# Shaping a minibinder for a Caballeronia integrase

The target is a site-specific integrase from Caballeronia, possibly a single domain of it: DARLQAVCVSTEDAAFKELRNTAIVALFLASGVTAAELRQLRVDDLDMHGGRPSVLVERHGPRIARRVPIDAFAANVLRSYQDARRRIQCATQWMFIATAGGKPMQPDTLVKCVRASLRRAGLSAADESPRLLRNTFGRREIIEGKTNEQVSNLMGLSSHRTATRLRQT

The starting design is a 68-residue minibinder: SEELKRELDEAKEEFERVWREVMEFIERKEREGKPLTREERAELMKAIREALRKLIKAHLKIFAEVMS

The binder lays two helices across a mostly helical site. Target residues T22, V25, L29, F73 and V77 form a largely nonpolar centre. To one side lie the target's R3, A6 and E18, and to the other its L132, T136, R139 and R140.

None of these binders has been made or tested; all structures and binding effects are computed. Each mutant adds one substitution to the running best, initially the starting design, and is compared with it.

## Helix 1 and its nonpolar contacts

What happens with F15Q? Binder F15 rests its ring against target T22, F73 and V77.

Result: Predicted binding is greatly reduced, and F15 stays. Glutamine keeps only the contact with target F73. A smaller, polar side chain probably covers this nonpolar patch poorly.

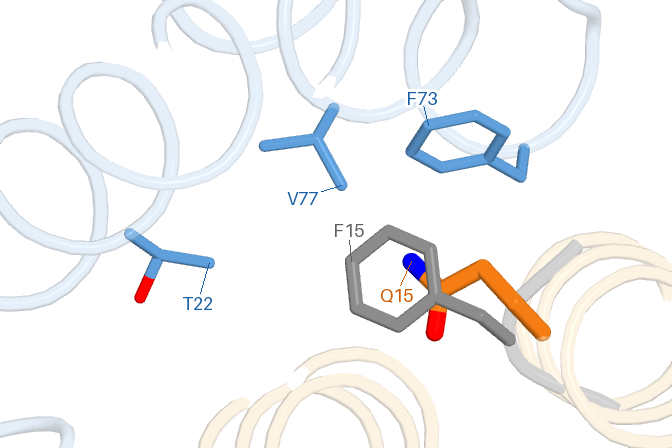
F15Q beside target T22, F73 and V77, with the old side chain gray, the new one orange and target residues blue. Only one of the repeated predictions is pictured each time, with dashes for its possible hydrogen bonds; a bond that most other predictions lack is treated as absent in the text.

Does I26L, which moves a side-chain branch, make a difference? Binder I26 lies against target R3, A6 and V7.

Result: The mutant scores level with the running best and is not kept. Leucine finds no lasting partner, while binder I62 and F63 pick up target R139 and L166, respectively. Either the lost contacts matter little or these gains offset them.

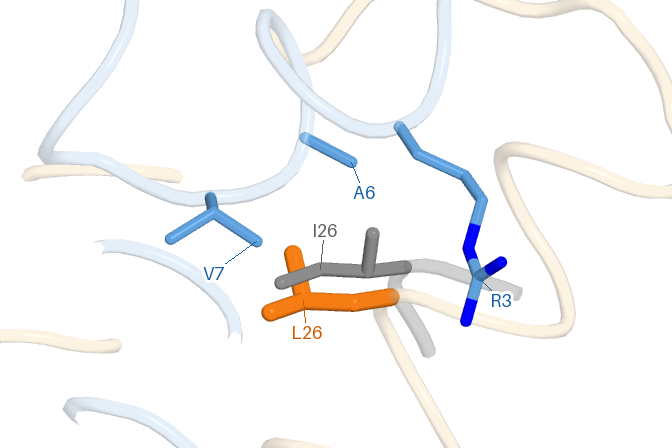
I26L with target R3, A6 and V7.

## The middle and tip of helix 2

How does V66M fare? Near the tip of helix 2, binder V66 touches target R139 and T169.

Result: Predicted binding is essentially unchanged, so the substitution is left out. Methionine keeps target R139 and reaches I143 in place of T169, apparently an even trade.

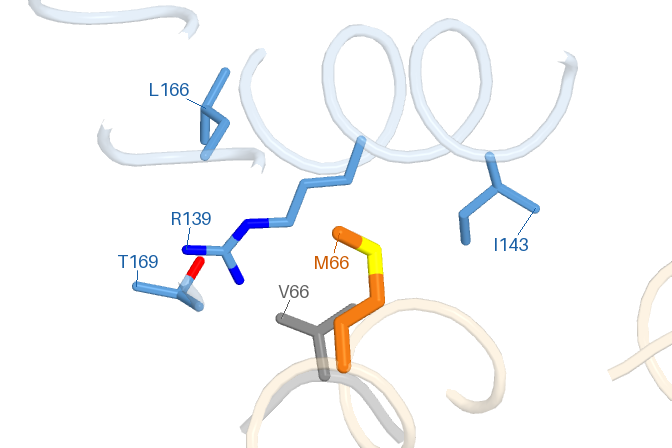
V66M with target R139, I143, L166 and T169.

What does a ring do in L55F? Binder L55, midway along helix 2, meets target F73.

Result: This substitution is expected to reduce affinity sharply and is dropped. The ring touches target L29 as well as F73, but binder F15 loses target T22 and binder H59 loses target F73. The added bulk may push these neighbours out of place.

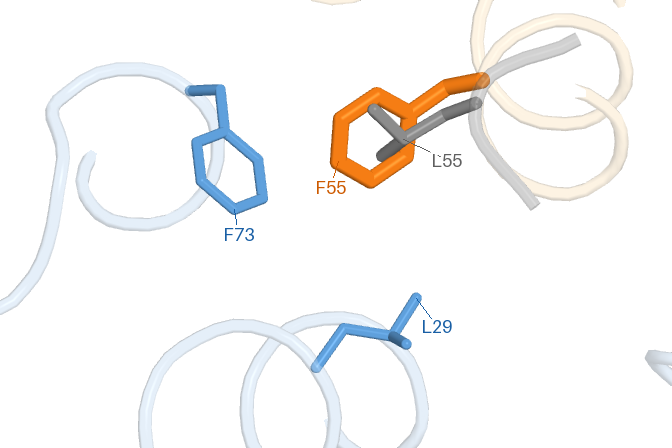
L55F with target L29 and F73.

What follows when V66G removes a side chain? Binder V66 still sits against target R139 and T169.

Result: Predicted binding is improved, and V66G joins the running best. Glycine only grazes target T169, while binder K5 gains a contact with target I143. Lacking the bulk of valine or methionine, the helix tip may settle more comfortably, although the contacts alone do not establish this.

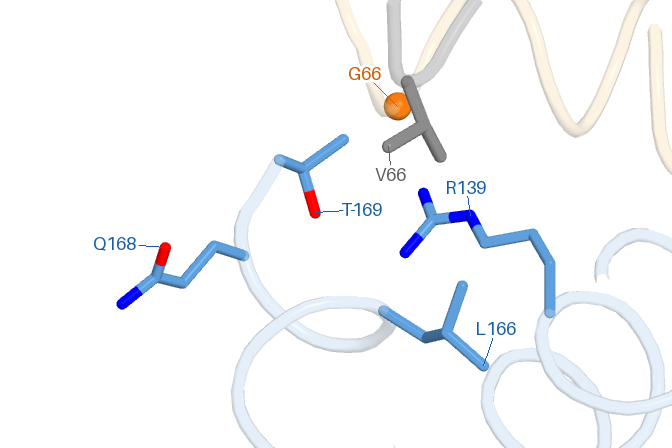
V66G with target R139, L166, Q168 and T169.

How does the site respond to the charge in L60K? Binder L60 nestles against target L123 and L132.

Result: Little change in affinity is expected, and L60 stays. Lysine exchanges the leucine contacts for a salt bridge to target E128, and packing shifts around binder L52 and I56. The charge pair plausibly makes up for the lost nonpolar contact.

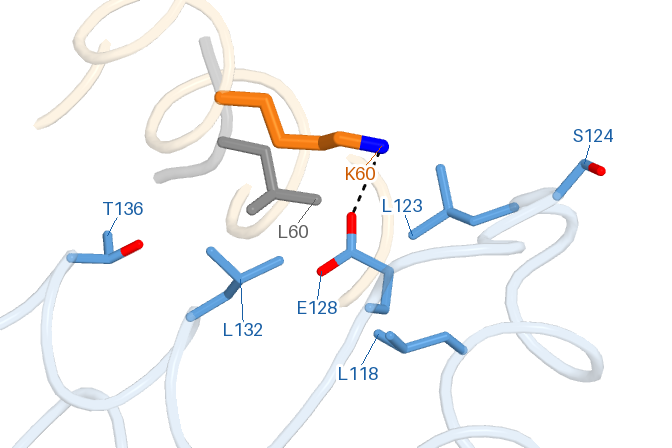
L60K with target L118, L123, S124, E128, L132 and T136.

## Around target F73, N76 and V77

What does W19F do on helix 1? In the running best, binder W19 touches target L19, N76, V77 and S80, with hydrogen bonds to S80 and the N76 backbone.

Result: The mutant scores above the running best, so W19F is carried forward with V66G. Phenylalanine touches the same residues without the hydrogen bonds, and binder F63 gains target R139. The smaller ring may fit better, and the hydrogen bonds may have offered little over bonding to water.

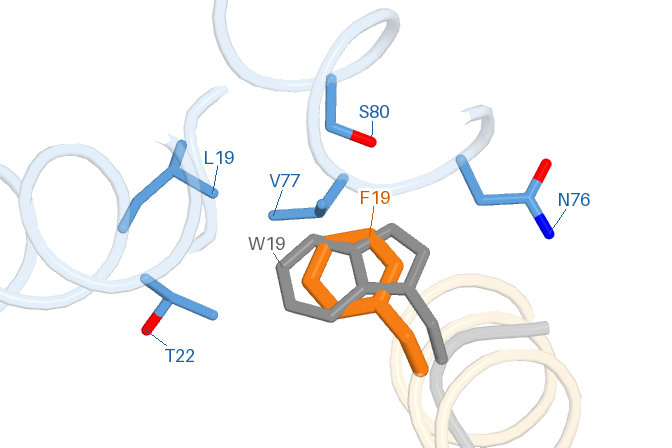
W19F with target L19, T22, N76, V77 and S80.

Does M23L matter, one helical turn further on? Binder M23 only brushes target S80.

Result: Predicted binding is about the same, and M23 remains. Leucine makes glancing contact with target N76 and S80, while some helix 2 contacts shift. Neither side chain seems engaged enough for its shape to count.

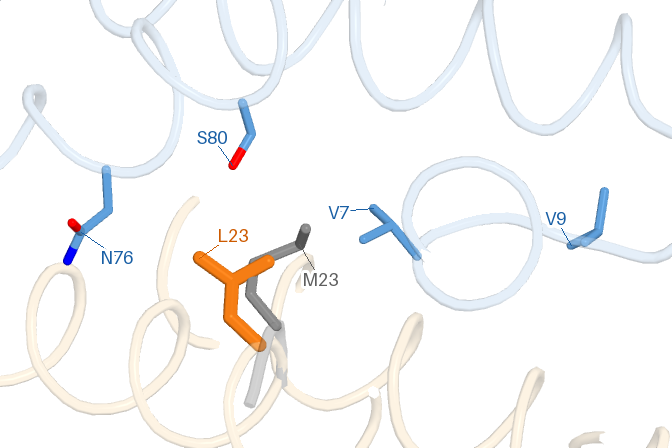
M23L with target V7, V9, N76 and S80.

What happens when F15L exchanges a ring for a branched nonpolar side chain? Binder F15 still covers target T22, F73 and V77.

Result: The mutant scores far below the running best and is discarded. It cannot be placed reliably on the target, so its contacts are unknown. Taken with F15Q, this suggests that the position needs the ring's size and flat shape as well as its nonpolar character.

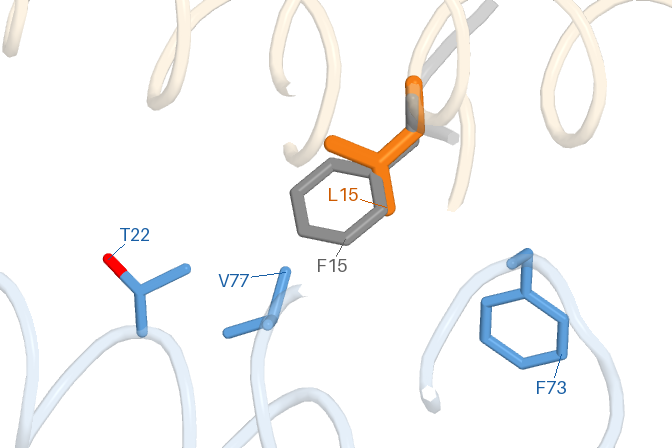
F15L with target T22, F73 and V77.

How does L55I, a change of shape at equal size, fare? In the running best, binder L55 contacts both L29 and F73 of the target.

Result: Predicted binding is reduced, and L55 stays. Isoleucine keeps target F73 but loses L29, and new contacts from helix 1 to target R3 and L4 do not compensate. Since phenylalanine also scores below leucine, this spot probably selects for a particular reach and shape.

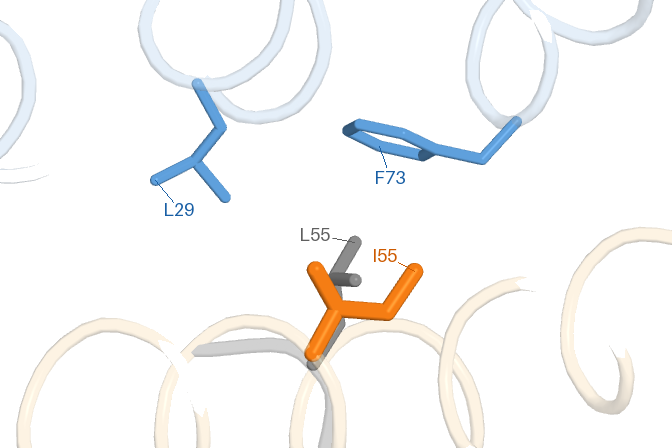
L55I with target L29 and F73.

What is the effect of F15R? A long, charged side chain replaces the binder ring that lies on target T22, F73 and V77.

Result: Affinity is expected to fall steeply, so F15 is retained. No dependable bound arrangement emerges. Burying a charge here is probably costly, and arginine, like glutamine and leucine, lacks the aromatic ring.

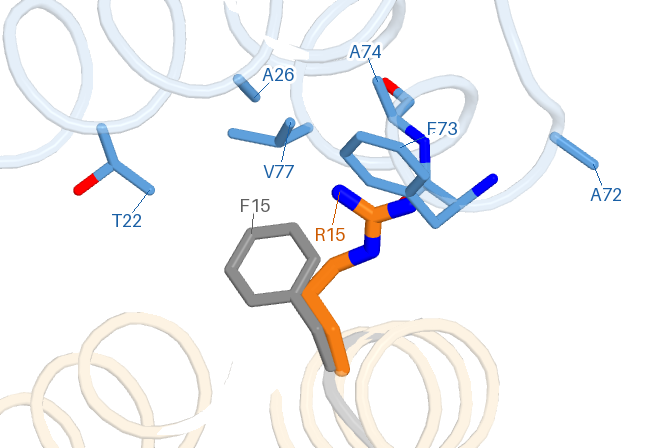
F15R, overlaid on the earlier design's pose, with target T22, A26, A72, F73, A74 and V77.

## Polar side chains around the centre

What comes of shortening a side chain with E16A? Binder E16, on helix 1, leans on target F73 and hydrogen-bonds to N76.

Result: Predicted binding is effectively unchanged, and the substitution is not adopted. Alanine only skims those two residues. The hydrogen bond may be worth little because water can satisfy the same groups.

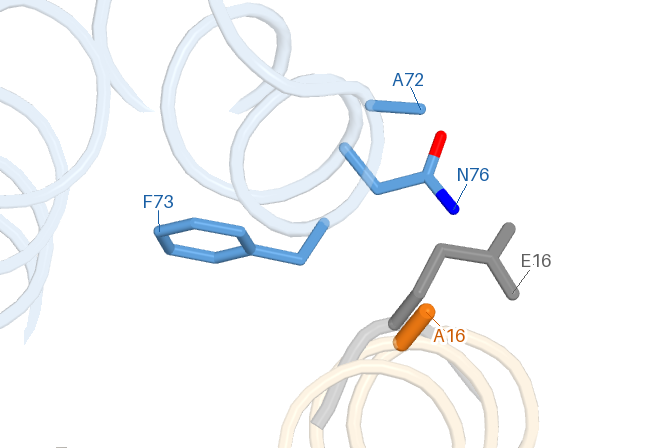
E16A with target A72, F73 and N76.

How does the charge reversal E30R play out? Binder E30, late in helix 1, touches target A6 in the running best.

Result: The mutant scores about even with the running best, which keeps E30. Arginine contacts target A2 instead. Neither residue forms a salt bridge in this comparison, which may be why the sign of the charge matters little.

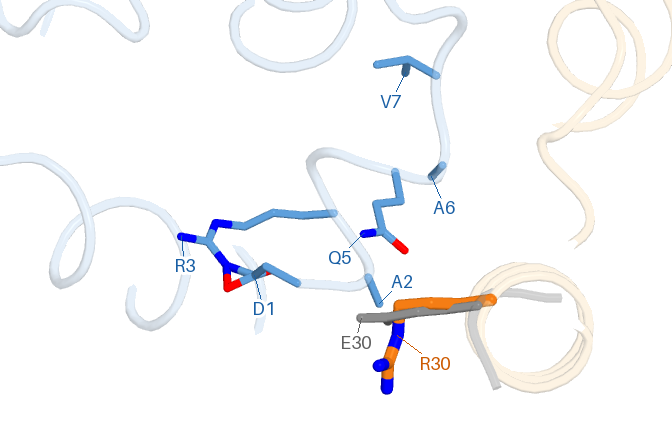
E30R with target D1, A2, R3, Q5, A6 and V7.

What does the larger ring of H59Y bring? Binder H59, on helix 2, sits against target L29 and T136 and hydrogen-bonds to R140.

Result: No clear shift in affinity is predicted, and H59 stays. Tyrosine touches target L29, F73, T136 and R140, but the hydrogen bond disappears, as does a salt bridge from binder K12 to target E144. Broader packing seems to balance the polar losses.

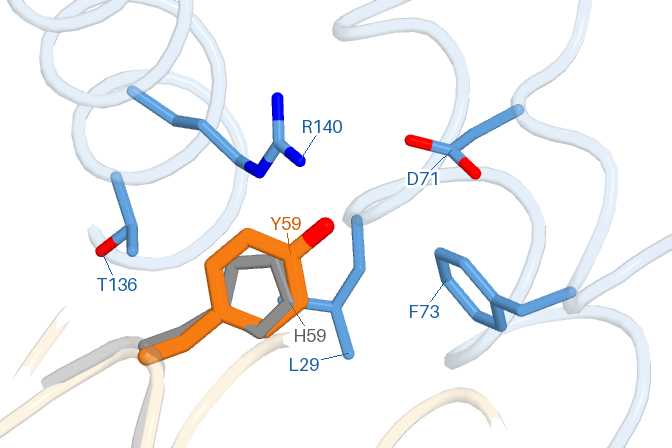
H59Y with target L29, D71, F73, T136 and R140.

Does the kind of positive charge matter in R20K? Binder R20, on helix 1, makes only faint contact with target N76.

Result: Predicted binding holds steady, and R20 is kept. Lysine meets target N76 just as lightly, as might be expected of a position at the rim.

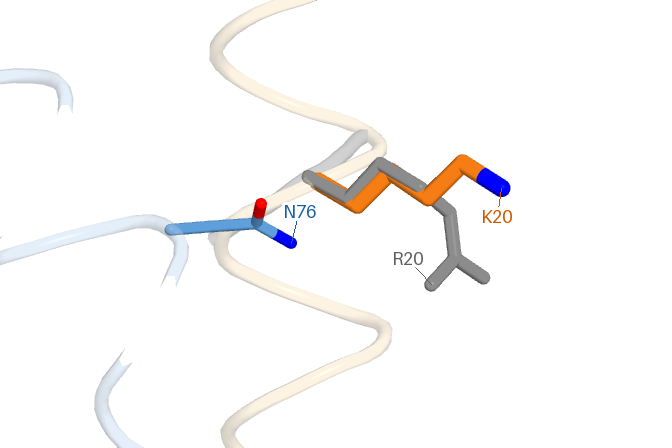
R20K with target N76.

What does K5A change near the start of helix 1? Binder K5 lies against target I143, a contact that appeared with V66G.

Result: The mutant scores on a par with the running best and is not carried forward. Alanine has no persistent target contact. This suggests that the lysine contact contributes little and is unlikely to explain the benefit of V66G.

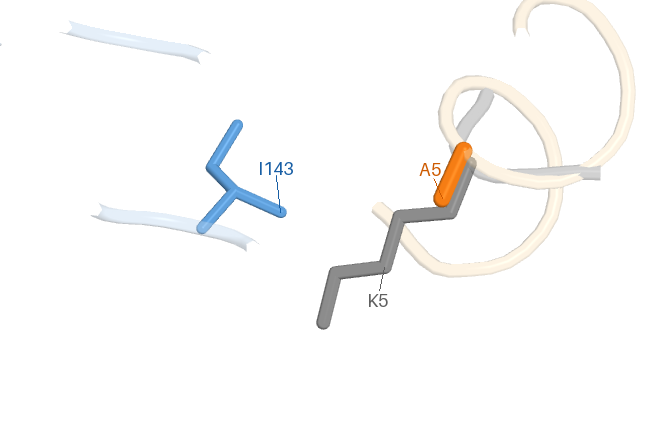
K5A with target I143.

## The whole interface

The overall best design is W19F/V66G, which scores far above the starting design and has a confidently predicted interface.

Its sequence is: SEELKRELDEAKEEFERVFREVMEFIERKEREGKPLTREERAELMKAIREALRKLIKAHLKIFAEGMS

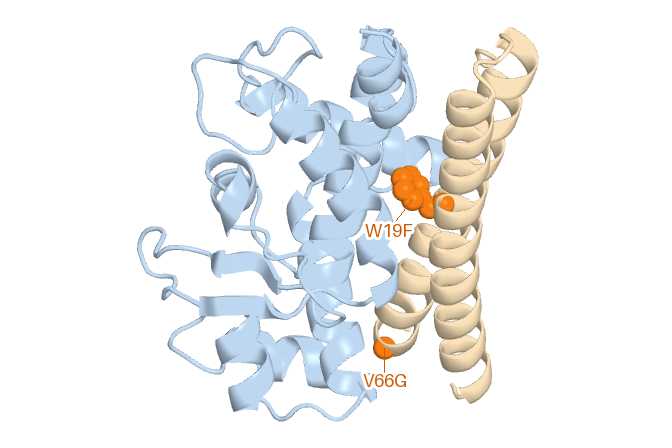
The final complex, with the target pale blue, the binder pale orange and the W19F/V66G positions marked as orange spheres.

The predictions favor a closely fitted nonpolar centre around target F73. Among the residues tried, that means phenylalanine at binder position 15, against target T22, F73 and V77, and leucine at 55, against target L29 and F73. Phenylalanine is preferred to tryptophan at binder position 19. At 66, glycine is preferred to valine or methionine, and in the final model its backbone hydrogen-bonds to that of target T169.

Binder L52, I56 and F63 extend the modelled packing, while binder K12 pairs with target D71 and E144, and binder R49 with target E18. No mutant tests their individual importance. Binder positions 5, 16, 20, 23, 26, 30, 59 and 60 each tolerate the one alternative tried, without predicted gain.

The substitutions to avoid, on these predictions, are glutamine, leucine or arginine at binder position 15 and phenylalanine or isoleucine at 55. At the centre of this site, a nonpolar side chain also appears to need a matching size and shape.